# Shaping a minibinder against a Shewanella algae Arm DNA-binding domain

The binder covers a patch of beta strands, with neighbouring helices and a loop, on an Arm DNA-binding domain-containing protein from Shewanella algae. This surface is rich in lysine and arginine, and one strand offers its backbone for pairing.

Target sequence: MGVTIIGSLTVKEIEAKLRQSAVGRHADGDGLYLVRPKSGEPYWMQRYTYAGKRKEMTFAKYGDLKLADARLQAAEQMKQVRLGCNPIQVRQQVARSTYPSRYRAEPV

Starting binder, 85 residues: GPPAKAYVHALLDGPRNADEFDTLEEALEQMREYVAQPNITRVIAKVGGKRFTLKELAALVARGISTSDFKATEDDERNFGWDDN

Modelled complex:
């Protein structure tokens, strides 16, 4: 069974906005934005509220992650928020604490 | 007009983030948490369109400066203080 994430943008709209160099933040819903900066590559950004404070986190270049995959990642990020976790701290914690795969191979 | 908000920007290896606060004291606390993290490459505060390092913001707080001493800007509120949008 596939997971369908609904949002307001379409691939056609995104391609038009990028072709037109439409600078700005283009909302897809649920805090997901495609950001077209004045210079540089378009990228995906998550806006969310955590511990009562508004936050934003960029998480991928548009060239590296297309709409459907960006929605899946955004949904995972919002699941972390609902579970009381801050997505940026989870990402930072994984980056600092990544162990070699041999730790994973130990018998339990 | 409404008082300015304080925005804390942090650049990590790869992603960047911005956090919005009602007070300089809250923003300063967040900046201190970020600089303690090994993967953070740059931390800056934005208030009323102006940039402050951790030391500069701490000096403002020590002087009793608050967000009410700044003029809110539409770009800060819309873009969490980022200049690239």
């Amino acid at each position: 069974m596939g997971v369908t994430i609904i949002g307001s943008l379409t691939v056609k709209e995104i391609e038009a906005k990028l072709r037109q160099s439409a600078v700005g933040r283009h909302a897809d819903g649920d805090g997901l934005y495609l950001v077209r900066p004045k210079s540089g590559e378009p990228y995906w950004m998550q806006r969310y509220t955590y511990a009562g404070k508004r936050k934003e986190m960029t998480f991928a270049k548009y060239g590296d992650l297309k709409l459907a995959d960006a929605r899946l990642q955004a949904a995972e990020q919002m699941k972390q928020v609902r579970l009381g976790c801050n997505p940026i701290q989870v990402r930072q914690q994984v980056a600092r604490s990544t162990y070699p795969s041999r730790y994973r191979a130990e018998p339990v | 007009g409404p008082p300015a908000k304080a925005y804390v920007h942090a650049l990590l290896d790869g992603p960047r983030n911005a956090d919005e606060f009602d007070t300089l004291e809250e923003a300063l606390e967040q900046m201190r948490e970020y600089v303690a993290q090994p993967n953070i490459t740059r931390v800056i505060a934005k208030v009323g369109g102006k940039r402050f390092t951790l030391k500069e913001l701490a000096a403002l707080v020590a002087r009793g400066i608050s967000t009410s001493d700044f003029k809110a800007t539409e770009d800060d509120e819309r873009n969490f203080g980022w200049d690239d949008n």

The binder's second strand pairs with target Arg54, Glu56 and Thr58, while its C-terminal loop reaches target Arg25. All structures and outcomes here are computed predictions about the interface, not measurements. Each mutant is made from, and compared with, the baseline, the best design so far.

## R16P

In the R16P mutant, the binder's predicted hold on the target is far weaker. Binder Arg16, in the second strand, pairs its backbone with target Thr58 and hydrogen-bonds to target Tyr43. The mutant has no reliable docked position, probably because proline lacks the amide hydrogen used in strand pairing.

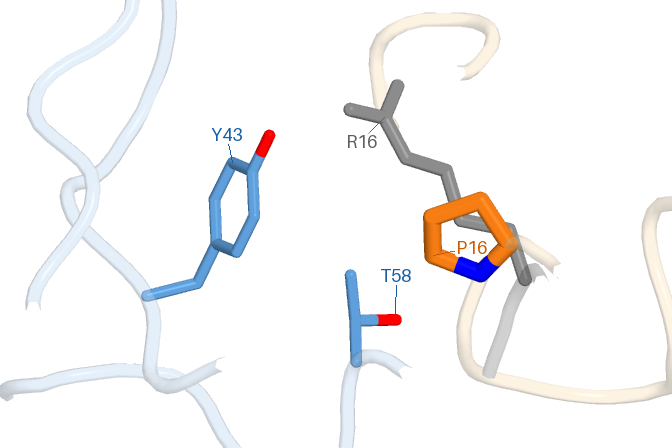
R16P laid onto the earlier pose near target Tyr43 and Thr58, with the old side chain gray, the new one orange and target residues blue. Only one of the repeated predictions is pictured each time, with dashes for its possible hydrogen bonds; the description keeps to bonds found in a majority of the models.

## N79L

Under N79L, modelled binding is far worse. Binder Asn79, in the C-terminal loop, hydrogen-bonds through its backbone to target Arg25. Leucine could in principle keep that bond, yet no convincing complex emerges, so asparagine may help shape the loop.

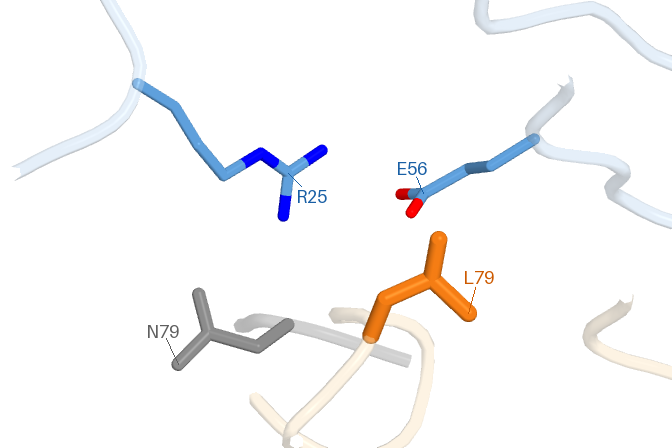
N79L beside target Arg25 and Glu56.

## N17S and F21Y

Together, N17S and F21Y are predicted to destabilize the complex greatly. In the binder's second strand, Asn17 rests against target Ile88 and Phe21 against target Lys53. Serine shortens one side chain and tyrosine adds a hydroxyl to the other. Placement becomes uncertain, and neither substitution can be blamed alone.

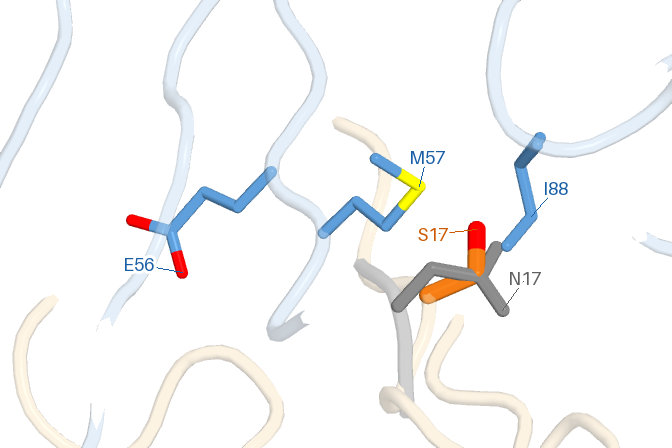
N17S laid onto the earlier pose, near target Glu56, Met57 and Ile88.

## N79K

In silico, N79K should sharply lower affinity. Lysine brings positive charge to the binder loop that meets target Arg25, and no dependable pose results. Repulsion may contribute, but neutral leucine also fails, which points to the loss of asparagine itself.

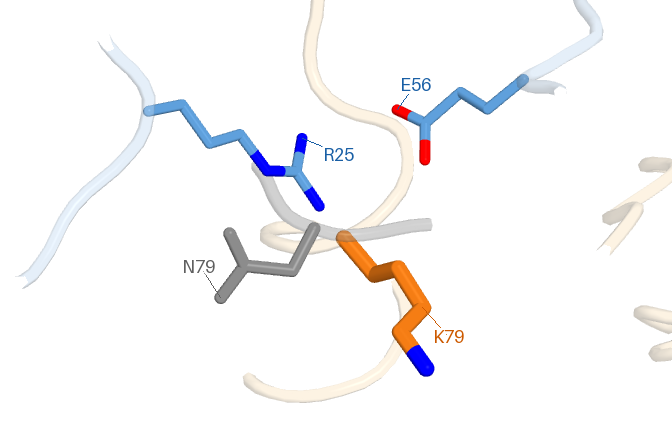
N79K beside target Arg25 and Glu56.

## N79I and W82Y

Against the baseline, N79I with W82Y is computed to bind far more weakly. Binder Trp82 only grazes target Arg25 and Glu56, and the mutant's contacts cannot be trusted. Losing binder Asn79 could explain this, given the single mutants, although tyrosine's effect remains unknown.

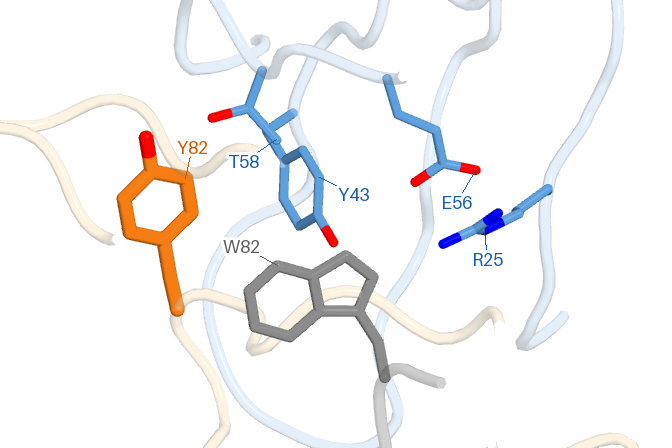
W82Y laid onto the earlier pose, near target Arg25, Tyr43, Glu56 and Thr58.

## E20Y

Given E20Y, the binder is expected to bind far worse. Binder Glu20, in the second strand, engages target Arg54 through backbone pairing, packing and a salt bridge. The mutant finds no credible pose, perhaps because a bulky neutral ring fits poorly beside this arginine.

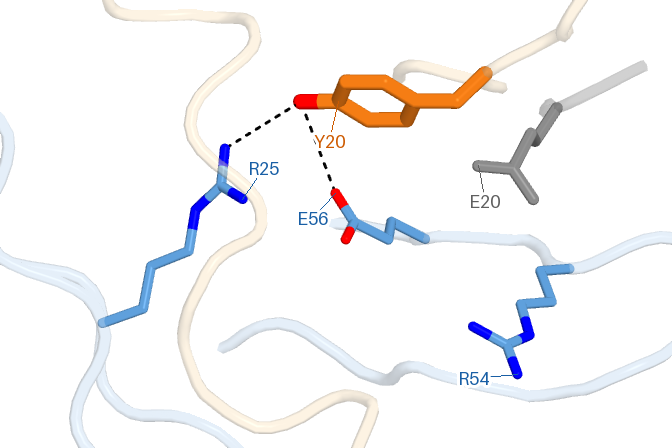
E20Y with target Arg25, Arg54 and Glu56.

## F21L

In the F21L mutant, the predicted hold on the target is stronger. Binder Leu21 lies against target Lys53, just as phenylalanine does, so the contacts alone do not explain the gain. A smaller aliphatic group may fit the lysine's hydrocarbon stem better. F21L enters the baseline.

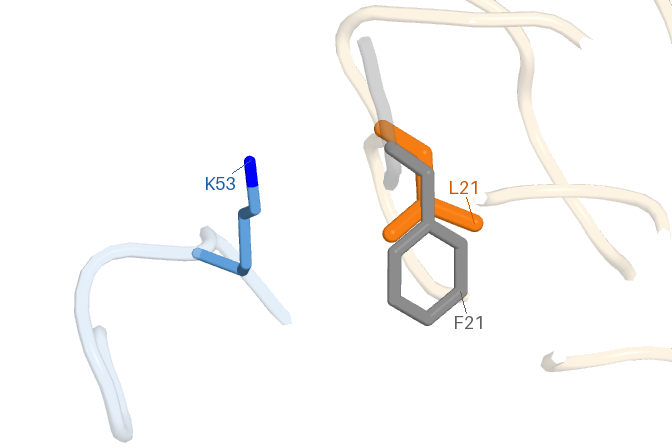
F21L beside target Lys53.

## L21Y and D84W

Under L21Y and D84W, computed binding is worse. Binder Tyr21 keeps the packing against target Lys53 and adds a hydrogen bond to Lys55. In the binder's terminal loop, Trp84 trades aspartate's backbone pairing with target Lys38 for packing against Arg25, Val35 and Pro37. Binder Pro15 also leaves target Arg91. The new contacts apparently do not repay the costs, which cannot be assigned to either substitution.

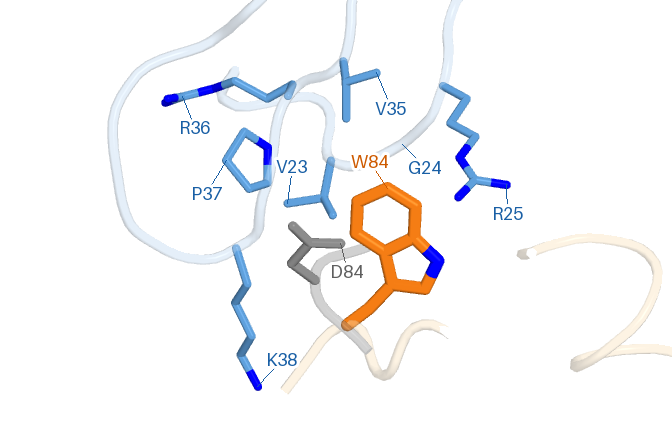
D84W among target residues including Arg25, Val35, Pro37 and Lys38.

## A18R

A18R greatly destabilizes the modelled complex. Binder Arg18 keeps alanine's strand pairing with target Glu56 and adds packing and a salt bridge there, but it also approaches the like-charged target Arg25. The binder shifts, its Asn79 losing target Arg25 and its Phe80 losing target Lys55. Repulsion and displacement plausibly outweigh the salt bridge in this background.

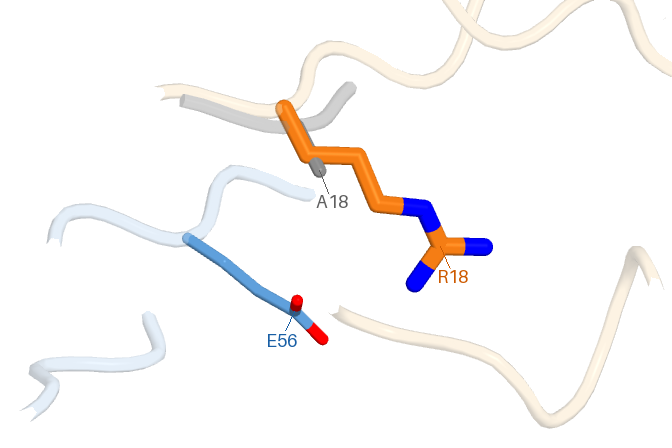
A18R beside target Glu56.

## W82H and N85K

In silico, W82H with N85K should leave affinity about the same. In the binder's terminal loop, His82 preserves the hydrogen bond that Trp82 makes to target Glu56 in this baseline. Binder Asn85 lies against target Gly24 and Arg25, whereas Lys85 merely brushes target Lys38. Target Arg25 loses its bond to binder Asn79 but gains a salt bridge with binder Asp84, possibly an even exchange. Neither substitution is kept.

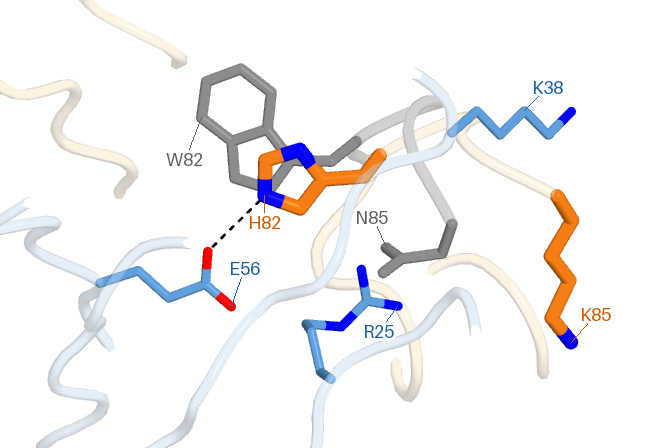
N85K and W82H near target Arg25, Lys38 and Glu56, with the old binder laid onto the new pose.

## D22I

Relative to the baseline, D22I gives weaker predicted binding. Binder Asp22, in a loop, forms a salt bridge with target Lys53, while isoleucine makes no lasting contact. Binder Glu26 also loses its bridge to that lysine, binder Arg16 loses a hydrogen bond to target Thr58, and binder Lys5 nears the like-charged target Arg54. The aspartate seems to help position its surroundings.

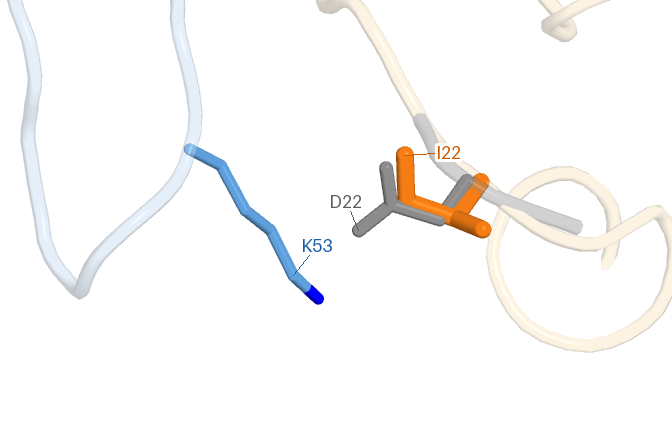
D22I near target Lys53.

## A18S

With A18S, the binder is expected to bind far worse. Binder Ala18 pairs its backbone with target Glu56, but the serine mutant cannot be placed with confidence. The contacts do not explain why one added hydroxyl costs so much.

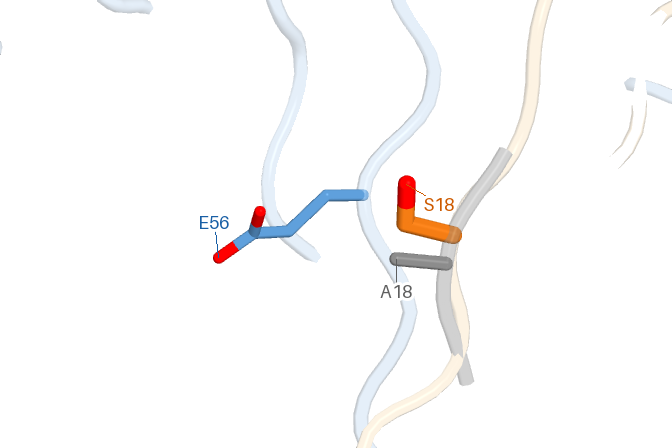
A18S beside target Glu56.

## Q37M

In the Q37M mutant, the computed hold on the target is stronger. Binder Gln37, in a loop, both touches and hydrogen-bonds to Gln92 on a target helix, and methionine keeps only the packing. Elsewhere, binder Asn17 gains contact with target Met57 and binder Pro15 loses target Arg91. An exposed hydrogen bond competes with water, so a flexible nonpolar chain may serve better here. Q37M joins F21L in the baseline.

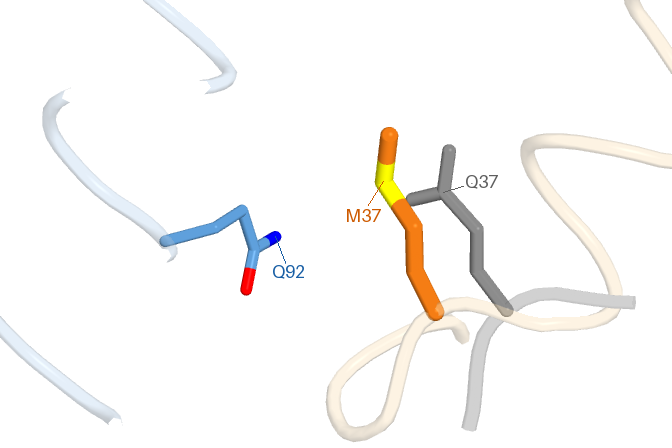
Q37M beside target Gln92.

## P15M and A18R

Under P15M and A18R, predicted binding is better. In the binder's second strand, Pro15 touches target Thr58, and Met15 extends that contact to Phe59. Binder Arg18 again adds packing and a salt bridge to its pairing with target Glu56, and again sits near target Arg25. As the pose shifts, binder Arg16 moves away from that arginine and binder Phe80 settles against target Gly24 and Arg25. Target Arg54 loses its salt bridge with binder Glu20 and a hydrogen bond from binder Glu77.

The contrast with A18R alone suggests that context matters. Replacing proline may let the strand accommodate arginine, but P15M is never tested alone and Q37M is now present too. Both substitutions are carried forward.

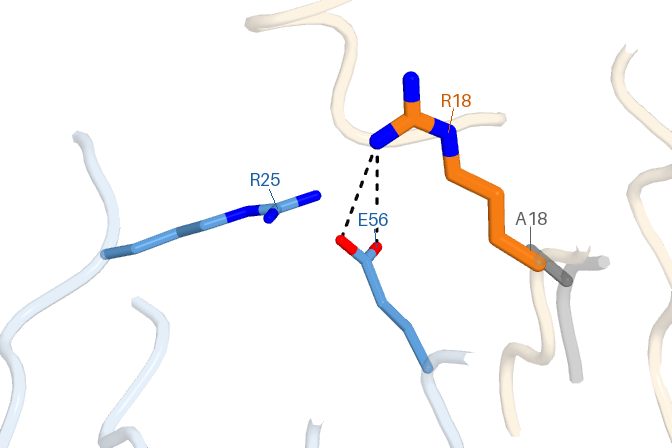
A18R with target Arg25 and Glu56.

## R18P

R18P is predicted to destabilize the complex severely. Proline removes both the charge with which binder Arg18 attracts target Glu56 and the amide hydrogen available for strand pairing. No trustworthy pose remains, which suggests a disrupted strand, as with R16P.

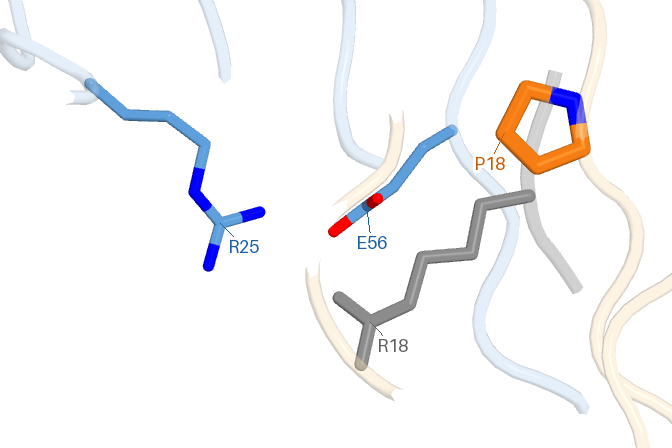
R18P with target Arg25 and Glu56.

## D84E

In silico, D84E should hardly alter affinity. Neither acid at this binder loop position holds a steady target contact, which may explain the indifference. Binder Phe80 loses target Gly24 and Arg25 without evident cost. The baseline keeps Asp84.

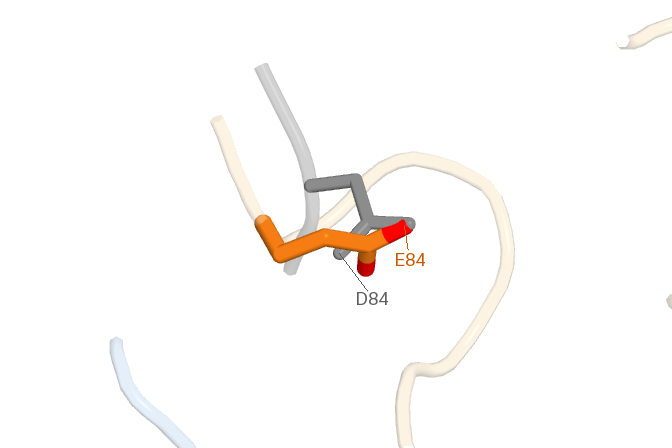
D84E, with no target residue close enough to draw.

## E26V

Compared with the baseline, E26V has weaker modelled binding. Glu26, in the binder's first helix, forms a salt bridge with target Lys53, which valine scarcely reaches. Binder Asp22 loses its own bridge to that lysine, and binder Leu12 leaves target Ile88. Binder Gln30 and Glu33 engage the lysine instead, and binder Glu20 regains its bridge to target Arg54, but these seem to be inadequate replacements.

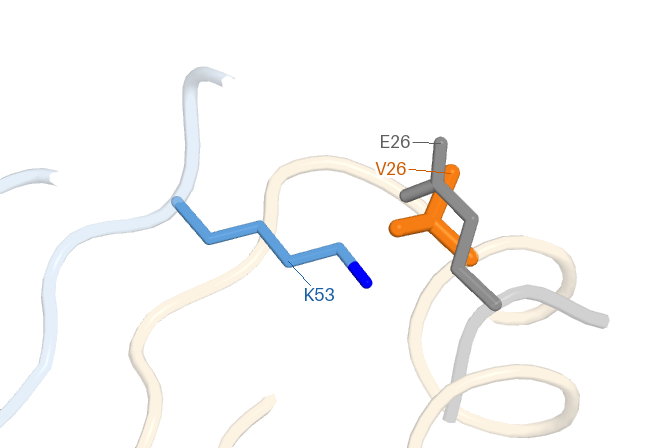
E26V near target Lys53.

## F80M

Given F80M, the binder is expected to bind about as well. In its terminal loop, Phe80 covers target Gly24, Arg25 and Val35, whereas methionine touches only Gly24. The ring's broader contact appears to add little, and the substitution is not adopted.

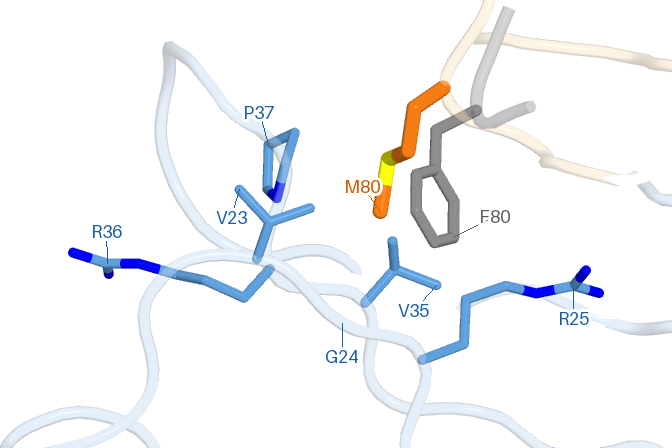
F80M among target residues including Gly24, Arg25 and Val35.

## The design with P15M, A18R, F21L and Q37M

The best design carries these four substitutions. It is predicted to bind far better than the starting binder, with a confidently modelled interface.

Final sequence: GPPAKAYVHALLDGMRNRDELDTLEEALEQMREYVAMPNITRVIAKVGGKRFTLKELAALVARGISTSDFKATEDDERNFGWDDN

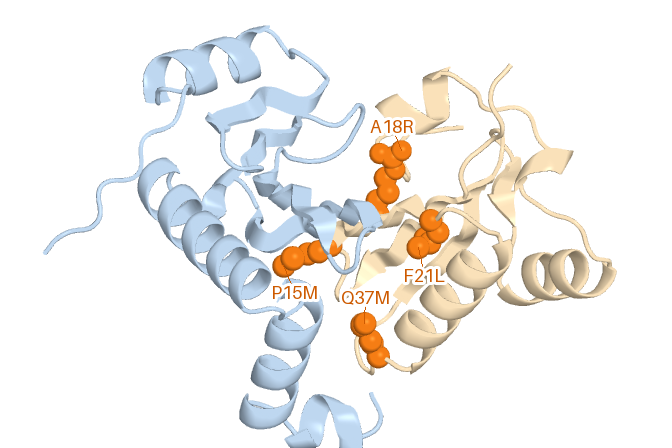
The whole final complex, with the target pale blue, the binder pale orange and side chains that differ from the start as orange spheres.

## What this target wants from a binder

The predictions favor a strand whose positions 16, 18 and 20 pair with target Thr58, Glu56 and Arg54. Around target Lys53, they favor leucine at binder position 21 and acids at 22 and 26. Methionine suits binder position 37, against target Gln92. Binder Arg18 is favored only in the design that also has Met15 and Met37, where Met15 reaches target Thr58 and Phe59.

On the binder, the predictions argue against proline at 16 or 18, serine at 18, tyrosine at 20, and branched nonpolar residues in place of the acids at 22 and 26. They also favor keeping Asn79, although its replacements are tested only in the starting design. Nearby loop positions 80, 82, 84 and 85 tolerate some substitutions, but none of those tried brings a predicted gain.